# Side-chain swaps in a minibinder against a bacterial regulatory protein

The target, a bacterial regulatory protein: MLNIGYGNIVPLNRIIAIVSSDSAPIKRMIHEGQKTGKLVDATYGRKTRSVVITDSGHIVLSAFTADSLAKRADGSYNESNSRKSDD

The starting binder, 63 residues long: SFFEEYGMPLSNAGGPGMTLEELRRSRAYFVRILEEKGRKRPSLRKVLEFLIEAADEQIAELQ

Folding the sequences together gives this model.
């Protein structure tokens, strides 16, 4: 599970991409998601910095950067499986 | 997960700081998902088309 801020949690196995919100095609994608009801706004009024895309075609807006969310997802995924014996 | 199955890093397509190789890899990943899952999922297909367009825009800027 990935916490995308403010208690919003998305299963890692449903996430296909985490992208920055800076480019024009991504801004158009956000607008389209608003129109079609496929958008979840998890920014709580802060600036949108990234978008999490799921395998249903829903998009989730986050105030965290794409790099921060990717690092959090990687740490969560690896933490449960990557404990290594020191011995 | 999608990331392990398709060999895709967890981070973004079309964001600042990506190399040309990273952008091309991300684009190929989005194309694979579009082809494998997009036919019966129009909302996912649309989103993937935007992601591919974003990657293509950044690739053009780096060439």

The site combines target strands bearing Ile16, Ala17, Val19, Ile53 and Ile59 with a helix bearing Pro25, Arg28, Met29 and Glu32. The binder's third helix lies across both and reaches target Asp55 and Gly57. Its first two helices meet the target around Ile16.

Every structure and outcome here is computed, and none has been confirmed by experiment. Each variant makes one swap in the incumbent, the best design so far, and is compared with it.

## p.Asn12Ser

Is the p.Asn12Ser variant predicted to bind worse than the starting design?

Result: No, they're comparable. In a binder loop, Asn12 only grazes target Ser20 and Ala66, and the shorter serine has no lasting contact. There seems to be little to lose here in this pose. The starting design remains the incumbent.

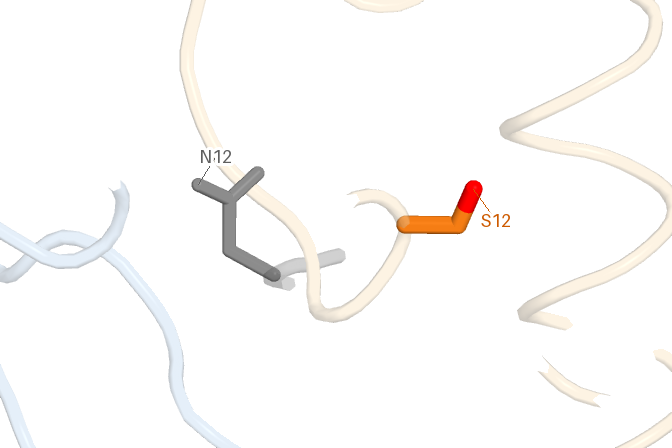
For p.Asn12Ser, the old binder is laid onto the new pose, with the old side chain gray and the new one orange; target residues, blue in close-ups, are too distant to appear. Here and below, any dashes link polar atoms that lie close in one sampled model; the text counts only contacts that most of the models share.

## p.Leu44Ala

In what direction, if any, would p.Leu44Ala move predicted binding?

Result: Sharply downward. Leu44, in the binder's third helix, rests against target Asp55 and Gly57. Alanine removes most of that nonpolar bulk, which may be needed to seat the helix. The variant has no reliable pose, so its contacts cannot be read.

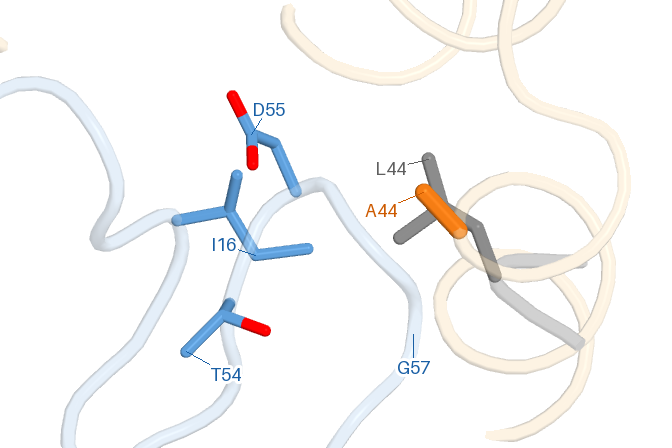
The p.Leu44Ala swap is shown with target Ile16, Thr54, Asp55 and Gly57.

## p.Phe50Glu

Is the p.Phe50Glu variant predicted to strengthen or weaken binding?

Result: Predicted to weaken it. The binder's Phe50, in the third helix, covers target Arg28, Met29 and Glu32. Glutamate keeps the Met29 contact and forms a salt bridge with Arg28, but no longer lies against Glu32. The charge pair apparently cannot replace a broad aromatic face.

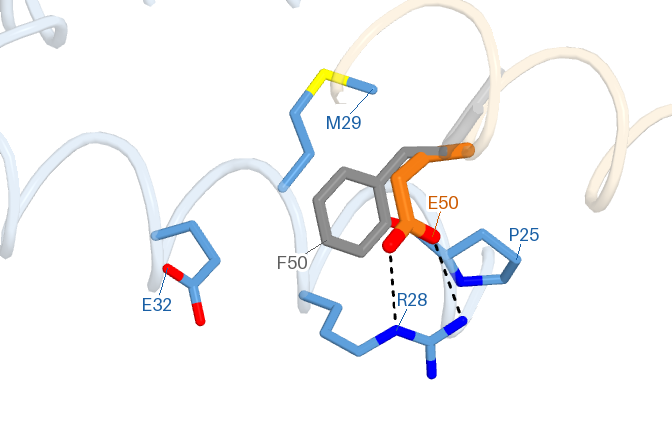
Target Pro25, Arg28, Met29 and Glu32 appear beside p.Phe50Glu.

## p.Phe3Lys

Is the p.Phe3Lys variant expected to bind worse than the incumbent?

Result: No, they're comparable. Phe3, in the binder's first helix, touches target Ile15 and Ile16, whereas lysine finds no regular partner. This hydrophobic contact appears dispensable, but losing it brings no gain, so phenylalanine stays.

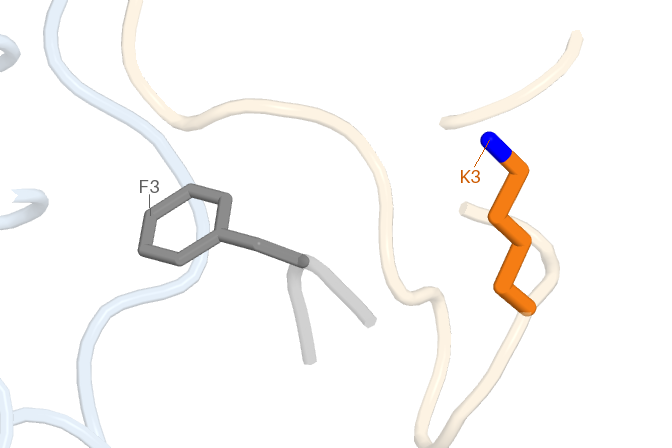
The p.Phe3Lys swap is shown with the old binder laid onto the new pose and no target residue near enough to draw.

## p.Leu48His

Which way, if at all, would p.Leu48His move predicted binding?

Result: Far downward. Leu48, in the binder's third helix, meets target Ile16, one aliphatic side chain against another. With histidine, the binder cannot be placed with confidence. A rigid, polar ring may be a poor fit in shape, chemistry or both.

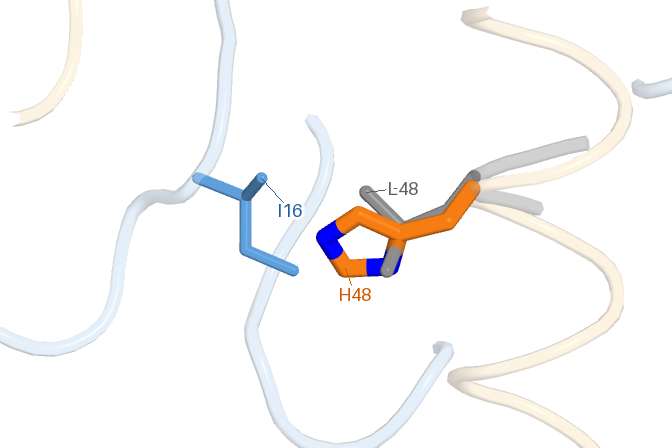
The p.Leu48His swap is drawn with target Ile16.

## p.Leu48Gln

Is the p.Leu48Gln variant predicted to strengthen or weaken binding?

Result: Predicted to weaken it greatly. Glutamine is more flexible than histidine, yet it too leaves the pose uncertain. Together, the two swaps suggest that binder position 48 needs a nonpolar side chain opposite target Ile16.

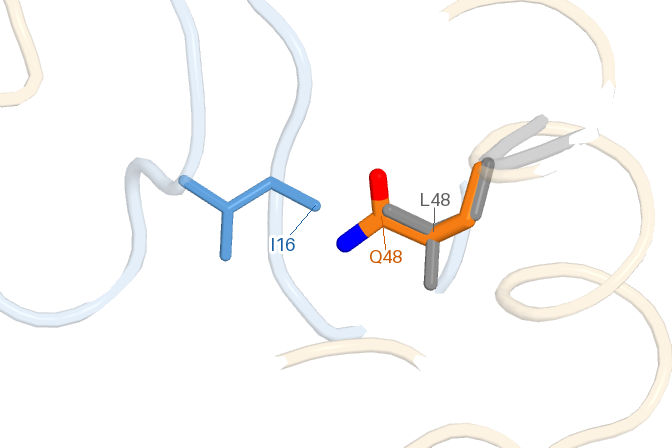
Target Ile16 appears beside p.Leu48Gln.

## p.Ser11Ala

Is the p.Ser11Ala variant predicted to bind worse than the incumbent?

Result: No, they're about level. Ser11, in a binder loop, brushes target Ile18 and Ala70, and alanine is just as lightly engaged with target Ile18 and Val19. The hydroxyl seems to contribute little. The swap is not kept.

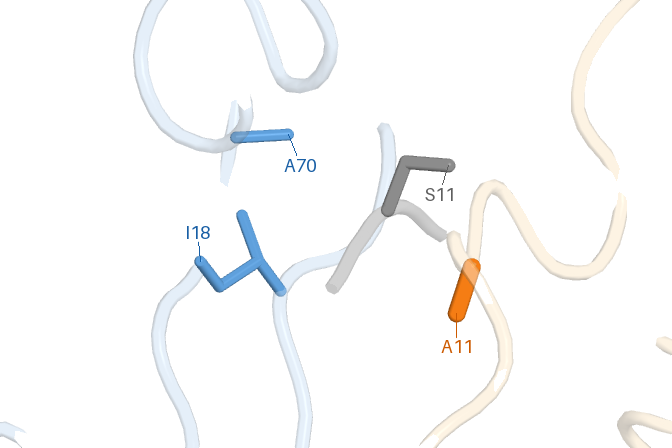
The p.Ser11Ala swap is shown with target Ile18 and Ala70.

## p.Leu44Gln

In what direction, if any, would p.Leu44Gln move computed binding?

Result: Steeply downward. Glutamine touches target Ile16 and Asp55, where leucine touches Asp55 and Gly57. Elsewhere, binder Leu10, Tyr29 and Val47 lose their packing against target Ala70, Ile16 and Ile59, respectively. Since glutamine is close to leucine in size, bulk alone seems insufficient here, and nonpolar character probably matters too.

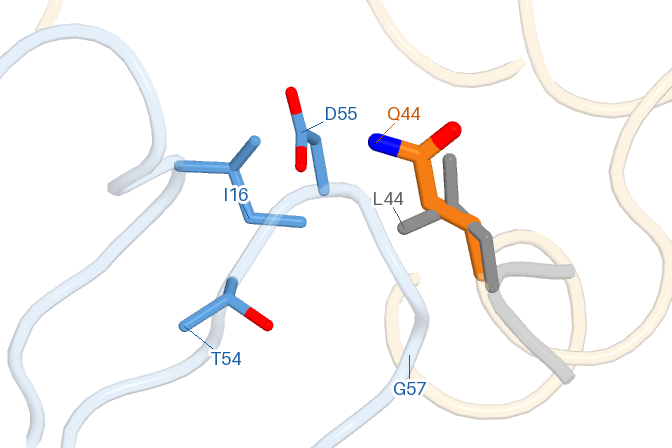
Target Ile16, Thr54, Asp55 and Gly57 are drawn with p.Leu44Gln.

## p.Glu4Ser

Is the p.Glu4Ser variant predicted to strengthen or weaken binding?

Result: Neither; predicted binding stays about the same. Glu4, in the binder's first helix, only just reaches target Tyr77, and serine makes no consistent contact. Neither length nor negative charge appears important at this fringe position. The incumbent is unchanged.

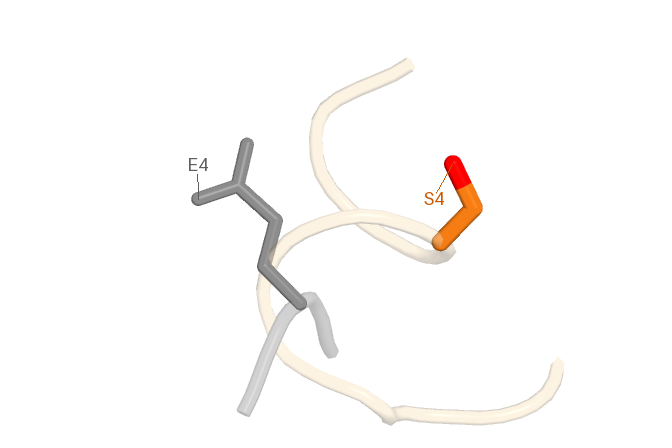
For p.Glu4Ser, the old binder is laid onto the new pose, with no target residue within drawing distance.

## p.Ala13Met

Is the p.Ala13Met variant expected to bind worse than the incumbent?

Result: No, they're comparable. The binder's loop residue Ala13 skims target Ile18 and Val19. Methionine settles against Val19 and makes a backbone-to-backbone hydrogen bond with target Ser20. Binder Phe2 and Met8 also gain packing, while binder Leu10 loses some. The contacts do not explain why these additions bring no benefit, and alanine stays.

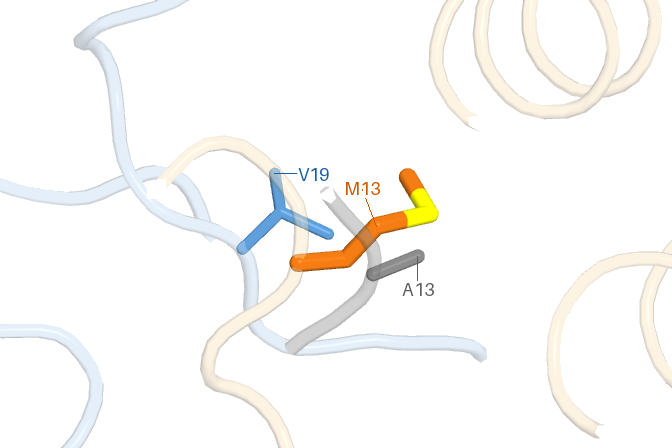
The p.Ala13Met swap is shown with target Val19.

## p.Leu51Lys

Which way, if at all, would p.Leu51Lys move predicted binding?

Result: Downward, by a large margin. Leu51, in the binder's third helix, sits against Val19 and Ile53 on the target's strands. Lysine keeps only the Val19 contact. The likely cost is lost packing, together with a charge placed on a hydrophobic patch where it makes no salt bridge.

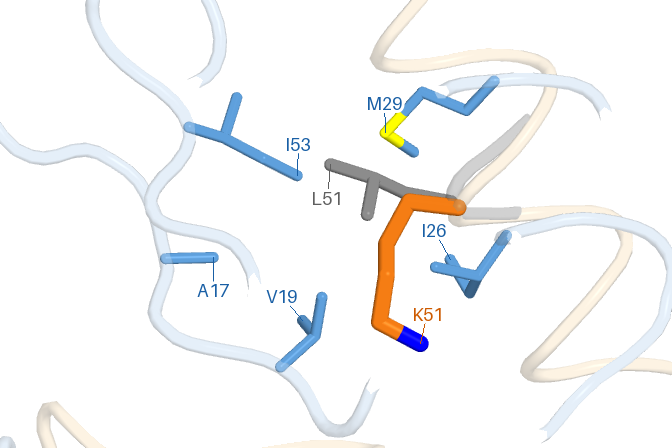
Target Ala17, Val19, Ile26, Met29 and Ile53 appear with p.Leu51Lys.

## p.Phe30Val

Is the p.Phe30Val variant predicted to strengthen or weaken binding?

Result: Predicted to weaken it. Phe30 reaches from the binder's second helix to target Ala17, while valine holds no contact with the target. Both are hydrophobic, so the difference is probably reach, although valine's lower preference for helices could contribute.

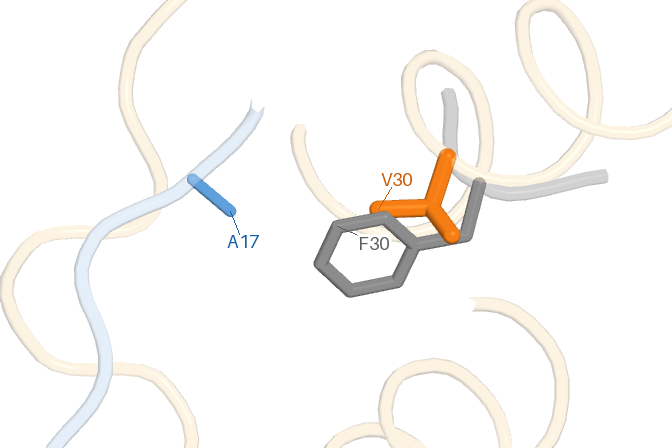
The p.Phe30Val swap is drawn with target Ala17.

## p.Ala54Ile

Is the p.Ala54Ile variant predicted to bind worse than the incumbent?

Result: Yes, worse. At this position in the binder's third helix, both alanine and isoleucine touch target Pro25 and Ile26. The changes lie elsewhere: binder Tyr29 loses its hydrogen bond to the backbone of target Ile16, and binder Leu51 trades target Val19 for Ala17. The larger, branched side chain may nudge the binder out of its seat.

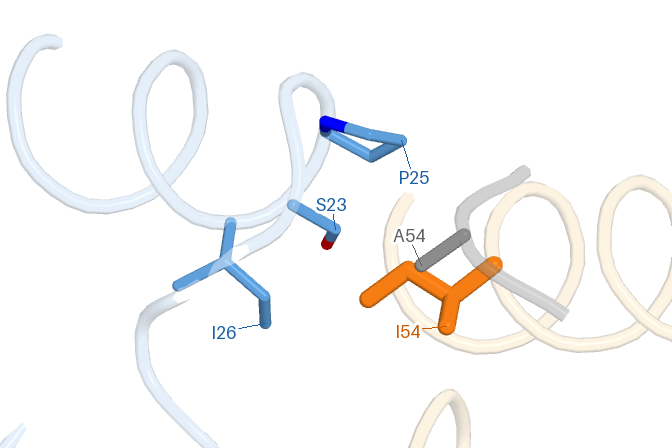
Target Ser23, Pro25 and Ile26 appear beside p.Ala54Ile.

## p.Val47Asn

In what direction, if any, would p.Val47Asn move predicted binding?

Result: Upward, and this variant becomes the incumbent. Val47, in the binder's third helix, lies against target Met29, Ile53, Gly57 and Ile59. Asparagine keeps the Met29 contact and hydrogen-bonds to the backbone of Gly57. Binder Ser43 also takes over from Leu44 in packing against that glycine.

A polar group can suit a largely nonpolar site when it has a partner. Here the backbone bond plausibly outweighs the lost packing.

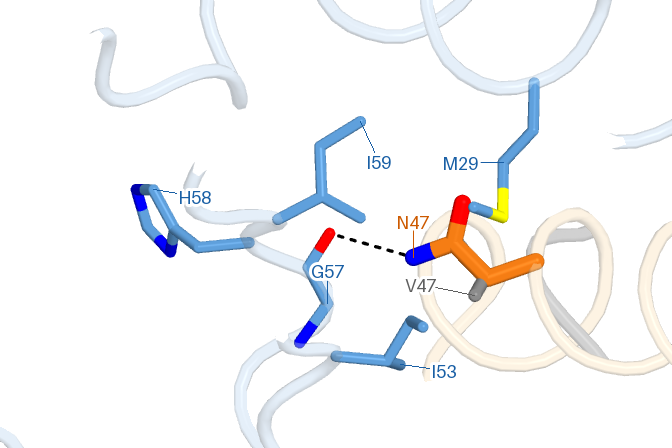
The p.Val47Asn swap is shown with target Met29, Ile53, Gly57, His58 and Ile59.

## p.Asn47Tyr

Is the p.Asn47Tyr variant predicted to strengthen or weaken binding?

Result: Predicted to weaken it. Tyrosine spreads over target Met29, Gly33, Gly57, His58 and Ile59 and hydrogen-bonds to the backbone of target Lys38, but gives up asparagine's bond to Gly57. A compact side chain with a well-placed bond seems worth more than wider coverage. The binder keeps Asn47.

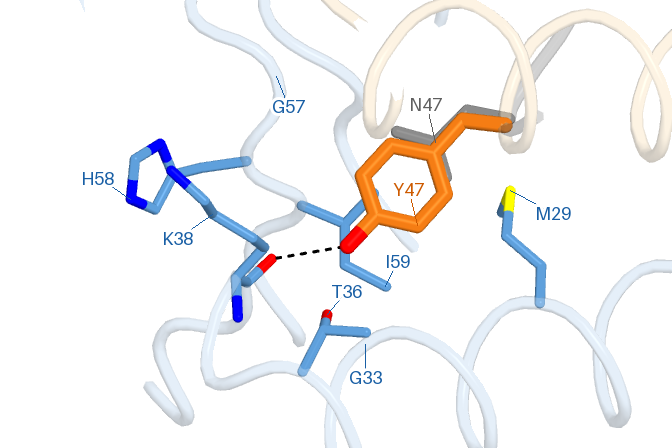
Target Met29, Gly33, Thr36, Lys38, Gly57, His58 and Ile59 are drawn with p.Asn47Tyr.

## p.Ala54Gly

Is the p.Ala54Gly variant expected to bind worse than the incumbent?

Result: Yes, worse. Alanine fits against target Pro25 and Ile26, whereas glycine, lacking the methyl group, hardly reaches Pro25. Glycine also tends to loosen helices. With isoleucine losing too, this space looks suited to a small side chain.

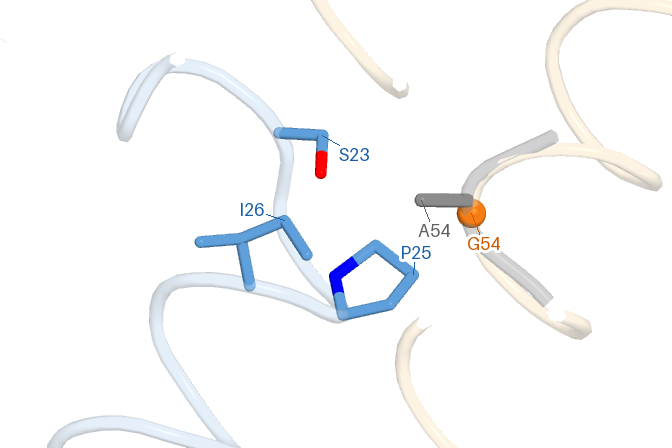
The p.Ala54Gly swap is shown with target Ser23, Pro25 and Ile26.

## p.Leu44Ser

Which way, if at all, would p.Leu44Ser move computed binding?

Result: Far downward. The incumbent's Leu44 leans on target Asp55, while serine hydrogen-bonds to the backbones of target Asp55 and Gly57. Those bonds evidently do not compensate. Alanine, glutamine and serine all lack leucine's large nonpolar surface, the likeliest reason for their shared outcome.

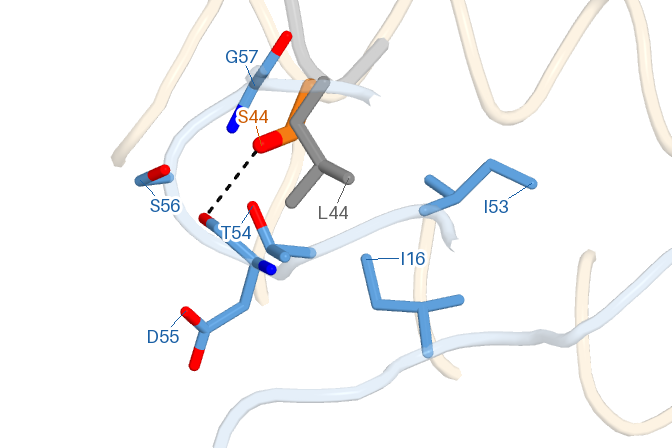
Target Ile16, Ile53, Thr54, Asp55, Ser56 and Gly57 appear with p.Leu44Ser.

## p.Gly14Leu

Is the p.Gly14Leu variant predicted to strengthen or weaken binding?

Result: Predicted to strengthen it, so it becomes the incumbent. Gly14, in a binder loop, has no lasting target contact. Leucine packs against target Val19, and its backbone hydrogen-bonds to the backbones of target Ser20 and Ser21 and to the Ser20 side chain.

The pose also shifts. Binder Phe2 leaves target Leu12 and Asp74 for Arg14, Ile16 and Asp55, and binder Phe3 leaves target Ala70. Replacing flexible glycine may steady the loop against the target, though that effect cannot be separated from the wider movement.

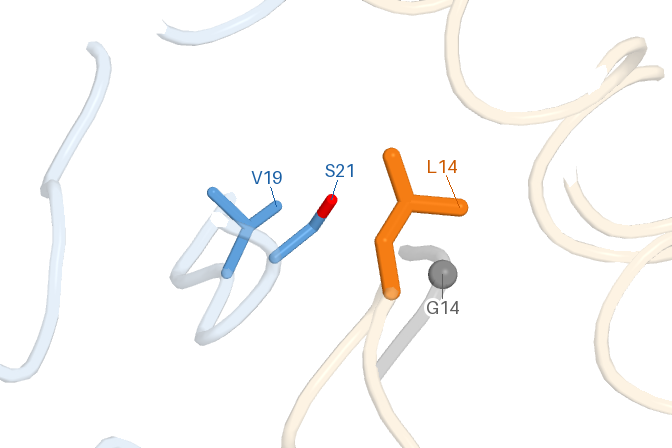
The p.Gly14Leu swap is drawn with target Val19 and Ser21.

## The final design

The best design carries p.Gly14Leu/p.Val47Asn: SFFEEYGMPLSNALGPGMTLEELRRSRAYFVRILEEKGRKRPSLRKNLEFLIEAADEQIAELQ

It is predicted to bind far better than the starting design, and its interface is modelled with confidence. Binder Asn12, Ala13 and Leu14 now form hydrogen bonds along the target stretch from Ile18 to Ser21.

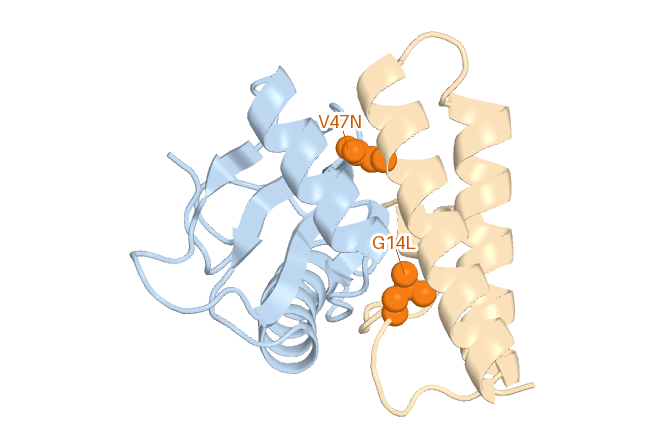
The whole final complex is shown with the target pale blue, the binder pale orange and the side chains that differ from the start as orange spheres.

## What this target wants from a binder

The predictions favor an interface carried by the binder's third helix. Leu44, Leu48 and Leu51 are the most sensitive positions tested, supplying nonpolar bulk around target Ile16, Met29, Ile53 and Asp55. Binder Phe50 suits the target helix, binder Phe30 reaches target Ala17, and the small binder Ala54 fits beside target Pro25 and Ile26.

They also favor particular bonds to the target backbone: asparagine at binder position 47 facing target Gly57, and leucine at binder position 14, which packs against target Val19 while its backbone pairs with Ser20 and Ser21. Binder positions 3, 4, 11, 12 and 13 each tolerate the one swap tried in the starting design.

The predictions argue against polar or charged replacements for the three helix leucines, and against alanine at binder position 44, valine at 30, tyrosine at 47, glutamate at 50, and glycine or isoleucine at 54. An added hydrogen bond or salt bridge is favored only when it repays whatever packing it displaces.